The starting design is a 93-residue minibinder against a DUF4031 domain-containing protein. It meets the target with its second and third helices and the loops leading into each. All structures and binding outcomes described here are computed predictions, not measurements.

Target sequence: MTVYVDDMYRTAMGRFRHMKMSHMIADSTDELLAMADRIGLKRKWLQKAGTADEHFDIGMGLRAKAVAAGAVEITMRELQRRCAARRSATTHEQSN

Starting design: SKLERIKELLKEAAEVSGIPVSLLGFEWRERAKEVGEFPGGEGEFEEETEEEIKAVYRSAIDFLFEIAEDVPEEKRKEMIELAEKAEKILNSL

Structure prediction before any mutation:
Amino acid sequence: MTVYVDDMYRTAMGRFRHMKMSHMIADSTDELLAMADRIGLKRKWLQKAGTADEHFDIGMGLRAKAVAAGAVEITMRELQRRCAARRSATTHEQSN
Amino acid sequence: SKLERIKELLKEAAEVSGIPVSLLGFEWRERAKEVGEFPGGEGEFEEETEEEIKAVYRSAIDFLFEIAEDVPEEKRKEMIELAEKAEKILNSL
């Protein structure tokens, strides 16, 4: 079971004034939702549910809690690679 | 507007290349503006200034160029052309 958090907070794409946002994904929807429950992130914030791009957007406080609970820190580039690989697997299955 | 055109070009660049549009930082902002708070309920959202929006677009363009080699070769040229077009408009502001 693995949950990942990226480093968007380092860029203007993730920053607004004092708020710094990052993405959180997991190897499965169940793992992602379990982490959200654990860190006190309400499930209603889930984006793109059921797709290869399924994720939460999280601020620095929730990000720190996720890391303390075992989430792996990755770069935005690595997160993109993981989403792209998941999309390719989904597209292959659908074309069957 | 020119700002909306830049955003459209960057979204299209991500779409043609298989890069998640959500990684460009536009969707969490759109959601935050709609709801009035940051995702996850971590604070209240205020409208961004034009200069803050330009910084977001510059960062998104730079990210697309950084990851271009990860894009499948057959789609890479189109993605780069769209990002370069967005960059030219941004530089004109």

On helix 2, the binder's W28 lies among the target's M8, G14, M21 and D57. On helix 3, its F63 rests against the target's M13, M76 and R77, while the loop between these helices covers the target's F16 and W45. This design is the first baseline, the best so far, to which substitutions are made and compared.

## Design 1: E46L

The binder's loop residue E46 lies against target F16 and forms a salt bridge with target R17. Our model suggests that E46L has little effect on recognition, so the baseline stays. Leucine only grazes both residues, which implies that this salt bridge is dispensable.

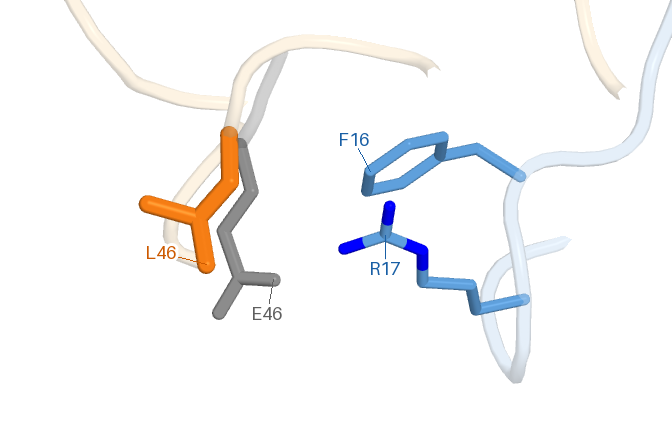
E46L beside target F16 and R17, with the old side chain gray, the new one orange and target residues blue. The close-ups each come from a single predicted structure, whose polar contacts are dashed; the text follows the consensus of the predictions, so the two can differ.

## Design 2: I19T/G41R

Both positions lie in binder loops: I19 touches target Q80, and G41 brushes target W45. Carrying I19T/G41R, the binder is predicted to bind much like the baseline. Threonine keeps the Q80 contact and arginine hardly reaches target M19, so neither appears to add much.

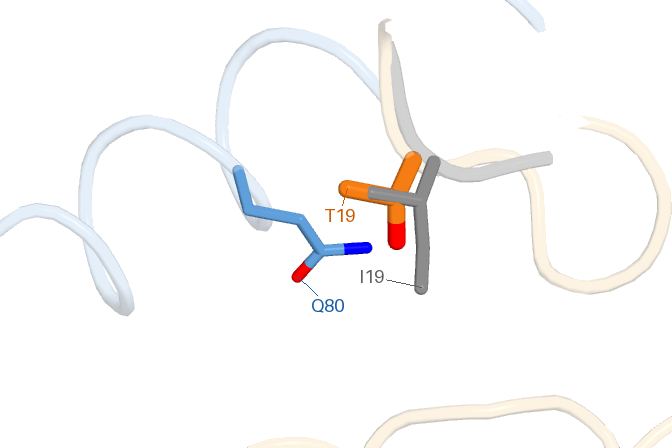
I19T beside target Q80.

## Design 3: E37I/D70I

The binder's loop residue E37 rests on target W45, while D70 on helix 3 forms salt bridges with target R77 and R81. Variant E37I/D70I shows a loss of predicted affinity and is dropped. The isoleucines touch the same partners but cannot pair with a charge. The missing salt bridges are a likely cause, though the two substitutions are not separated.

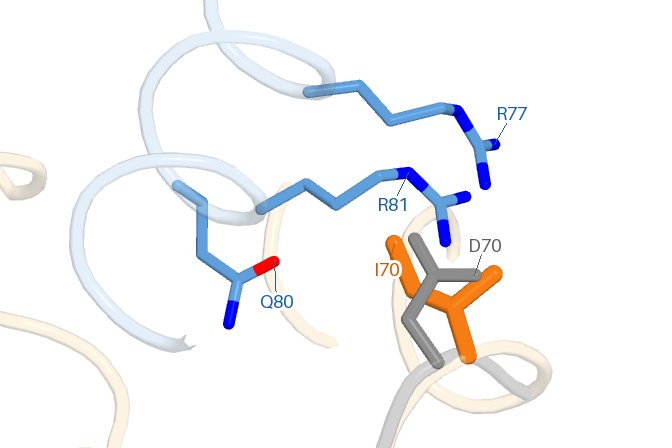
D70I with target R77, Q80 and R81.

## Design 4: F38I/S59M

The binder's loop residue F38 sits against target F16 and M19, and S59 on helix 3 meets target A12. Our model suggests that F38I/S59M hinders recognition. Isoleucine trades target F16 for M21, while methionine reaches target T11 as well as A12. Either the lost aromatic ring or the added bulk on the helix could be responsible.

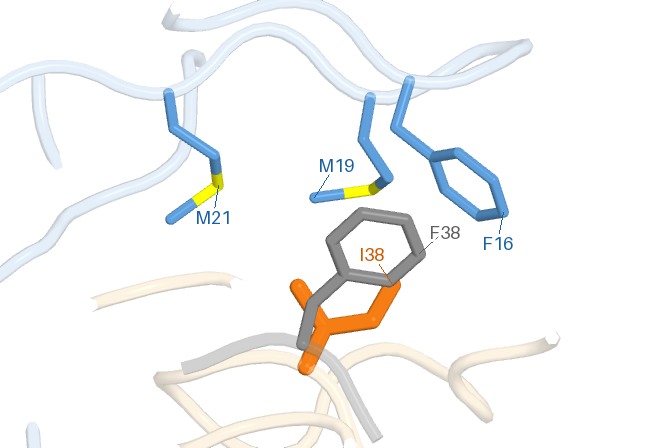
F38I with target F16, M19 and M21.

## Design 5: E37Q/E46L

Two binder loop glutamates lose their charge: E37, on target W45, and E46, beside target F16 and R17. With E37Q/E46L, predicted binding is essentially unchanged. Glutamine only skims W45, and leucine lies on F16. Position 37 seems not to need its charge, which points tentatively to D70I as the trouble in design 3.

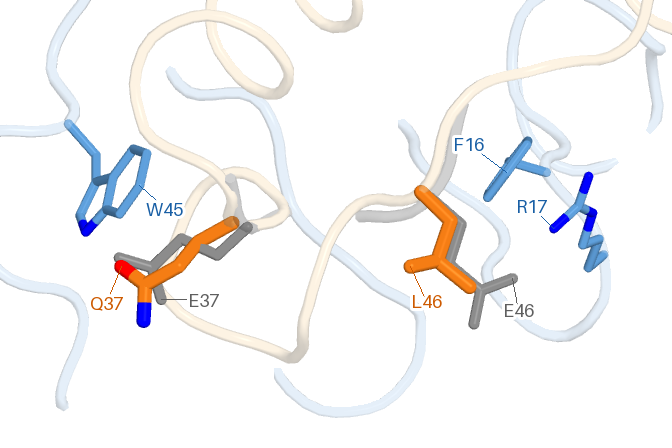
E46L and E37Q with target F16, R17 and W45.

## Design 6: G41I

The binder's loop residue G41 has no side chain and scarcely meets target W45. Variant G41I comes out level with the baseline in predicted affinity. Isoleucine settles on target M19, but binder F38 moves from target F16 and M19 to D57, so contacts seem to be exchanged without net benefit.

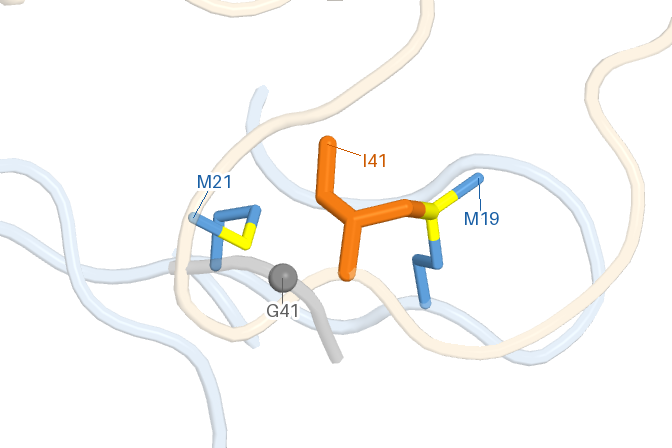
G41I near target M19 and M21, with the old binder laid onto the new pose.

## Design 7: R29W

From helix 2, the binder's R29 hydrogen-bonds to the backbone of target A12, M13 and R15. Our model suggests that R29W weakens recognition. Tryptophan leans on target F16 but makes none of those bonds, and binder E42 loses contacts too. Arginine can donate hydrogen bonds to several carbonyls at once, a role that ring packing probably cannot replace.

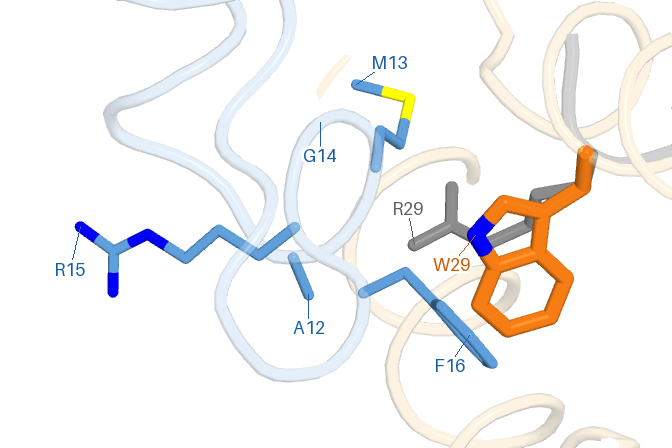
R29W beside the target stretch from A12 to F16.

## Design 8: A55Q

The binder's A55, on helix 3, only grazes target A12. Carrying A55Q, the binder is expected to bind about as well as the baseline. The longer glutamine makes no firmer contact, suggesting that this position is peripheral.

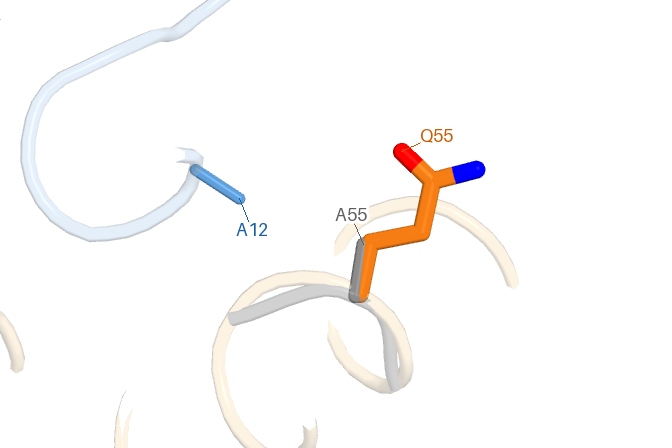
A55Q near target A12.

## Design 9: G40F

The binder's loop residue G40 is in faint contact with target L41, W45, D57 and L62. Variant G40F brings no clear change in predicted affinity. The ring nestles among target M21, W45, D57, I58 and L62, but binder W28, P39 and E42 each give up an interaction. Those losses may offset the new packing.

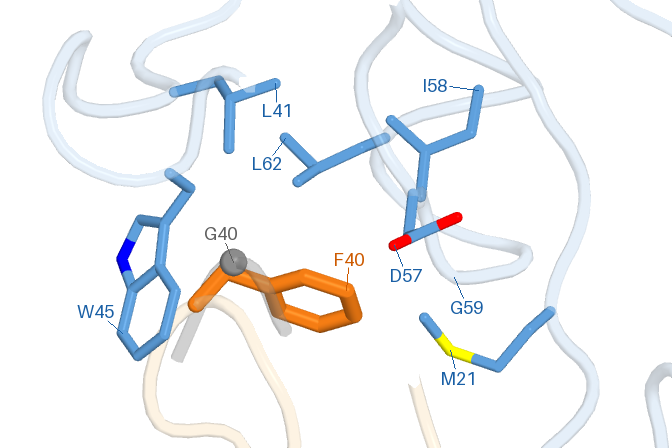
G40F among target M21, L41, W45, D57, I58, G59 and L62.

## Design 10: L23Q/E42K

In the binder's loops, L23 contacts target H23, L79 and Q80, and E42 hydrogen-bonds to the backbone of target G59 and L62. Our model suggests that L23Q/E42K leaves recognition about the same. Glutamine keeps leucine's neighbours, while lysine finds no stable partner, so the E42 bonds appear expendable.

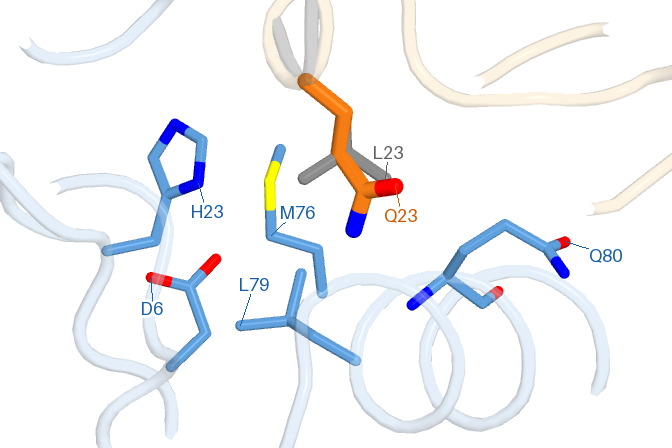
L23Q with target D6, H23, M76, L79 and Q80.

## Design 11: E52K/A60K

On the binder's helix 3, E52 touches target F16 and pairs with target R17, while A60 sits against target M13. With E52K/A60K, predicted binding is severely impaired. The binder cannot be placed reliably, so there are no contacts to explain the result. Lysine at 52 might repel R17, and lysine at 60 might crowd M13.

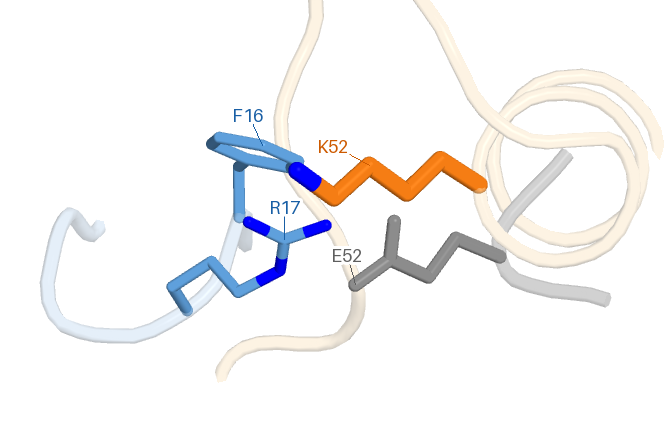
E52K near target F16 and R17, with the variant laid onto the earlier design's pose.

## Design 12: E52D/E66N

Binder E52, against target F16 and R17, becomes a shorter acid, while E66 on the same helix, which brushes target R77, becomes neutral. Variant E52D/E66N roughly matches the baseline in predicted affinity. Aspartate loses the packing but keeps the R17 salt bridge, and N66 gains a backbone hydrogen bond with R77. Charge may matter more than length at 52.

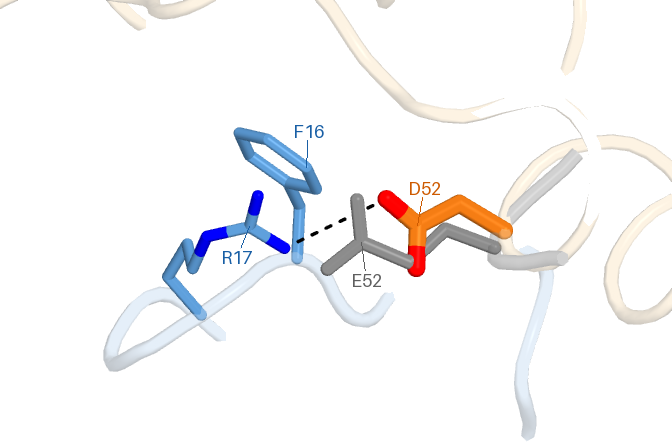
E52D with target F16 and R17.

## Design 13: E47N

The binder's loop residue E47 lies at the fringe of target F16 and R17. Our model suggests that E47N makes little difference to recognition, and the starting design remains the baseline. Asparagine is just as loosely engaged, so this side chain probably contributes little.

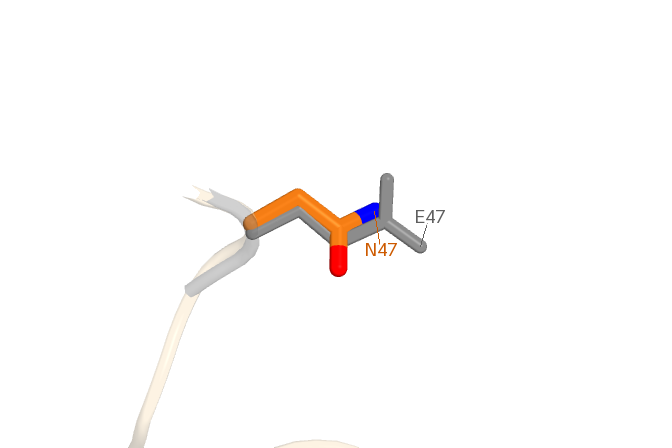
E47N, with no target residue close enough to be drawn.

## Design 14: V35F/G41E

The binder's V35, on helix 2, and G41, in the following loop, both make only glancing contact with target W45. Carrying V35F/G41E, the binder is predicted to bind better, and it becomes the new baseline.

F35 lies against target K44 and W45. E41 contacts target M19 and G59 and hydrogen-bonds to the backbone of target G61, while binder E42 releases G59. A carboxylate can accept a bond from a backbone amide, which the arginine and isoleucine side chains tried earlier cannot. That may explain the gain, but so may the new ring.

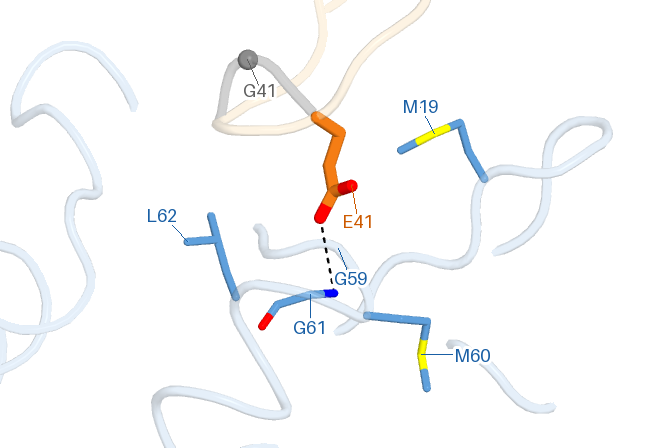
G41E with target M19, G59, M60, G61 and L62, the old binder laid onto the new pose.

## Design 15: S22F

The binder's loop residue S22 makes a backbone hydrogen bond with target H23. Variant S22F gains predicted affinity and is carried forward together with V35F/G41E.

The hydrogen bond survives, and the ring now fits among target H23, K48, D53, H55, L79 and C83. Binder L23 also reaches target M76. Phenylalanine probably fills space that serine left empty, and unlike G40F it does so without costing contacts elsewhere.

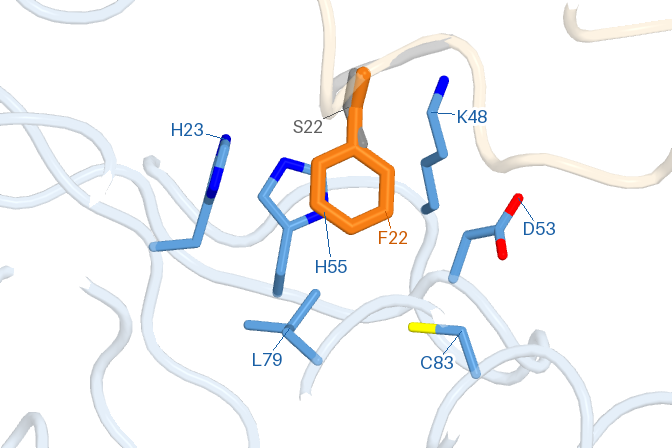
S22F with target H23, K48, D53, H55, L79 and C83.

## Design 16: F38Y/F63L

In this baseline, loop residue F38 touches target F16 and M19, and F63 on helix 3 touches target M13 and M76. Our model suggests that F38Y/F63L hardly alters recognition, so it is not kept. Tyrosine shifts to target M21, W45 and D57, hydrogen-bonding to the last in what looks like an even trade. Leucine retains both methionine contacts, so 63 may not need a ring.

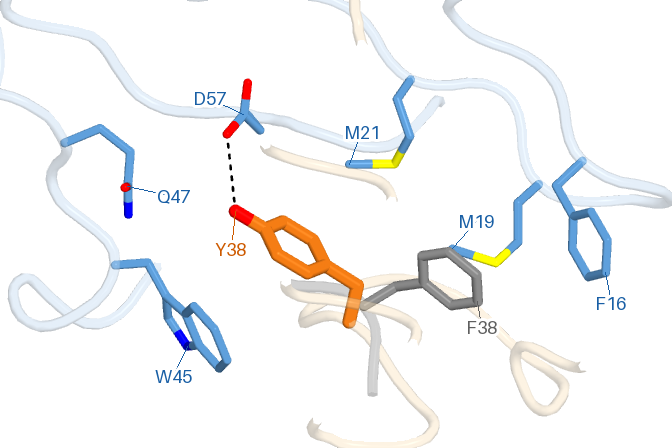
F38Y with target F16, M19, M21, W45, Q47 and D57.

## Design 17: E66Y

On helix 3, the binder's E66 just reaches target R77. With E66Y, predicted binding is about equal to that of the baseline, which stays. Tyrosine does lie against R77, but this added contact apparently counts for little.

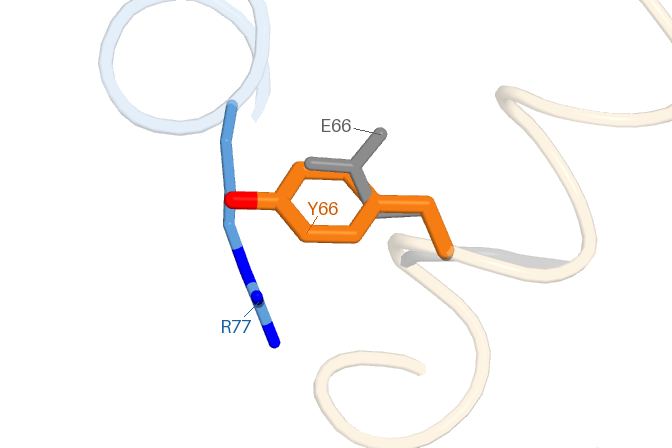
E66Y beside target R77.

## Design 18: E46A

The binder's loop residue E46 still forms its salt bridge with target R17. Variant E46A is on a par with the baseline in predicted affinity and is not kept. Alanine loses the bridge and only skims target F16. As with leucine, the loss may be tolerated because binder E52 also pairs with R17.

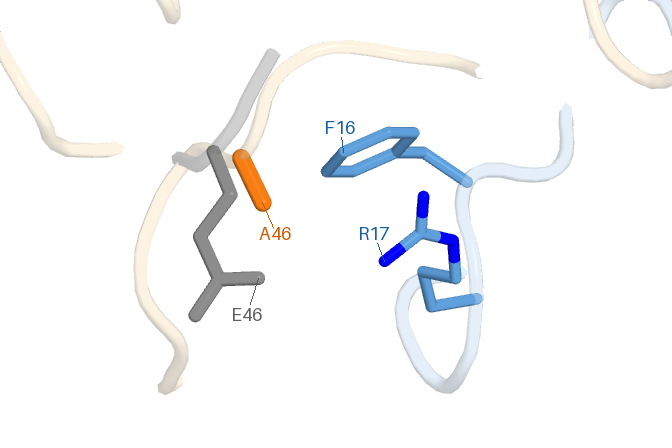
E46A with target F16 and R17.

## The best design and what the target wants

The best design overall is design 15, which carries S22F/V35F/G41E. It is predicted to bind far better than the start, and its interface is modelled with confidence.

Final design: SKLERIKELLKEAAEVSGIPVFLLGFEWRERAKEFGEFPGEEGEFEEETEEEIKAVYRSAIDFLFEIAEDVPEEKRKEMIELAEKAEKILNSL

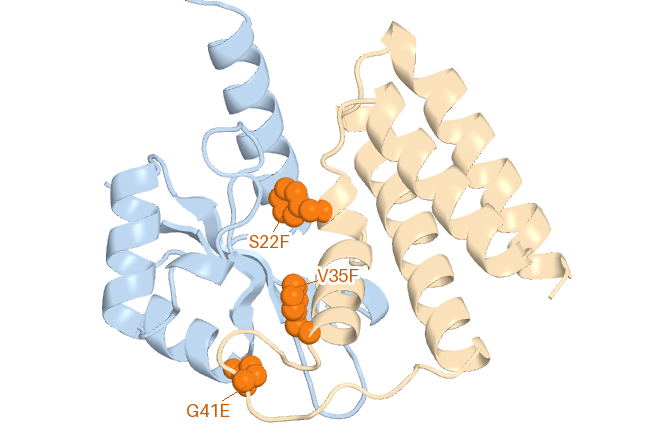
The final complex, with the target pale blue, the binder pale orange and the side chains that differ from the start as orange spheres.

The predictions favor a large hydrophobic ring at binder position 22, where phenylalanine fills the site around target H23, H55 and L79. This is the only gain traced to a single substitution. They also favor aromatic F35 and acidic E41 as a pair, although only E41 retains clear target contacts in the final complex.

Elsewhere they favor keeping the binder's R29 for its bonds to the target backbone. With less certainty, because the evidence comes from paired substitutions, they favor acids at 52 and 70 facing the target's arginines, an aromatic residue at 38, and small residues at 59 and 60. Position 63 accepts either phenylalanine or leucine. Binder W28 is well embedded, and R31 engages target Q47 and D57 in the final complex, but neither is varied here.

Binder positions 19, 23, 40, 42, 46, 47, 55 and 66 tolerate the substitutions tried without benefiting, so an extra contact is not enough by itself. The predictions argue against trading the hydrogen bonds of R29 for bulk, and against the combinations that strip the charges from 37 and 70, remove the ring at 38 while enlarging 59, or put lysines at 52 and 60.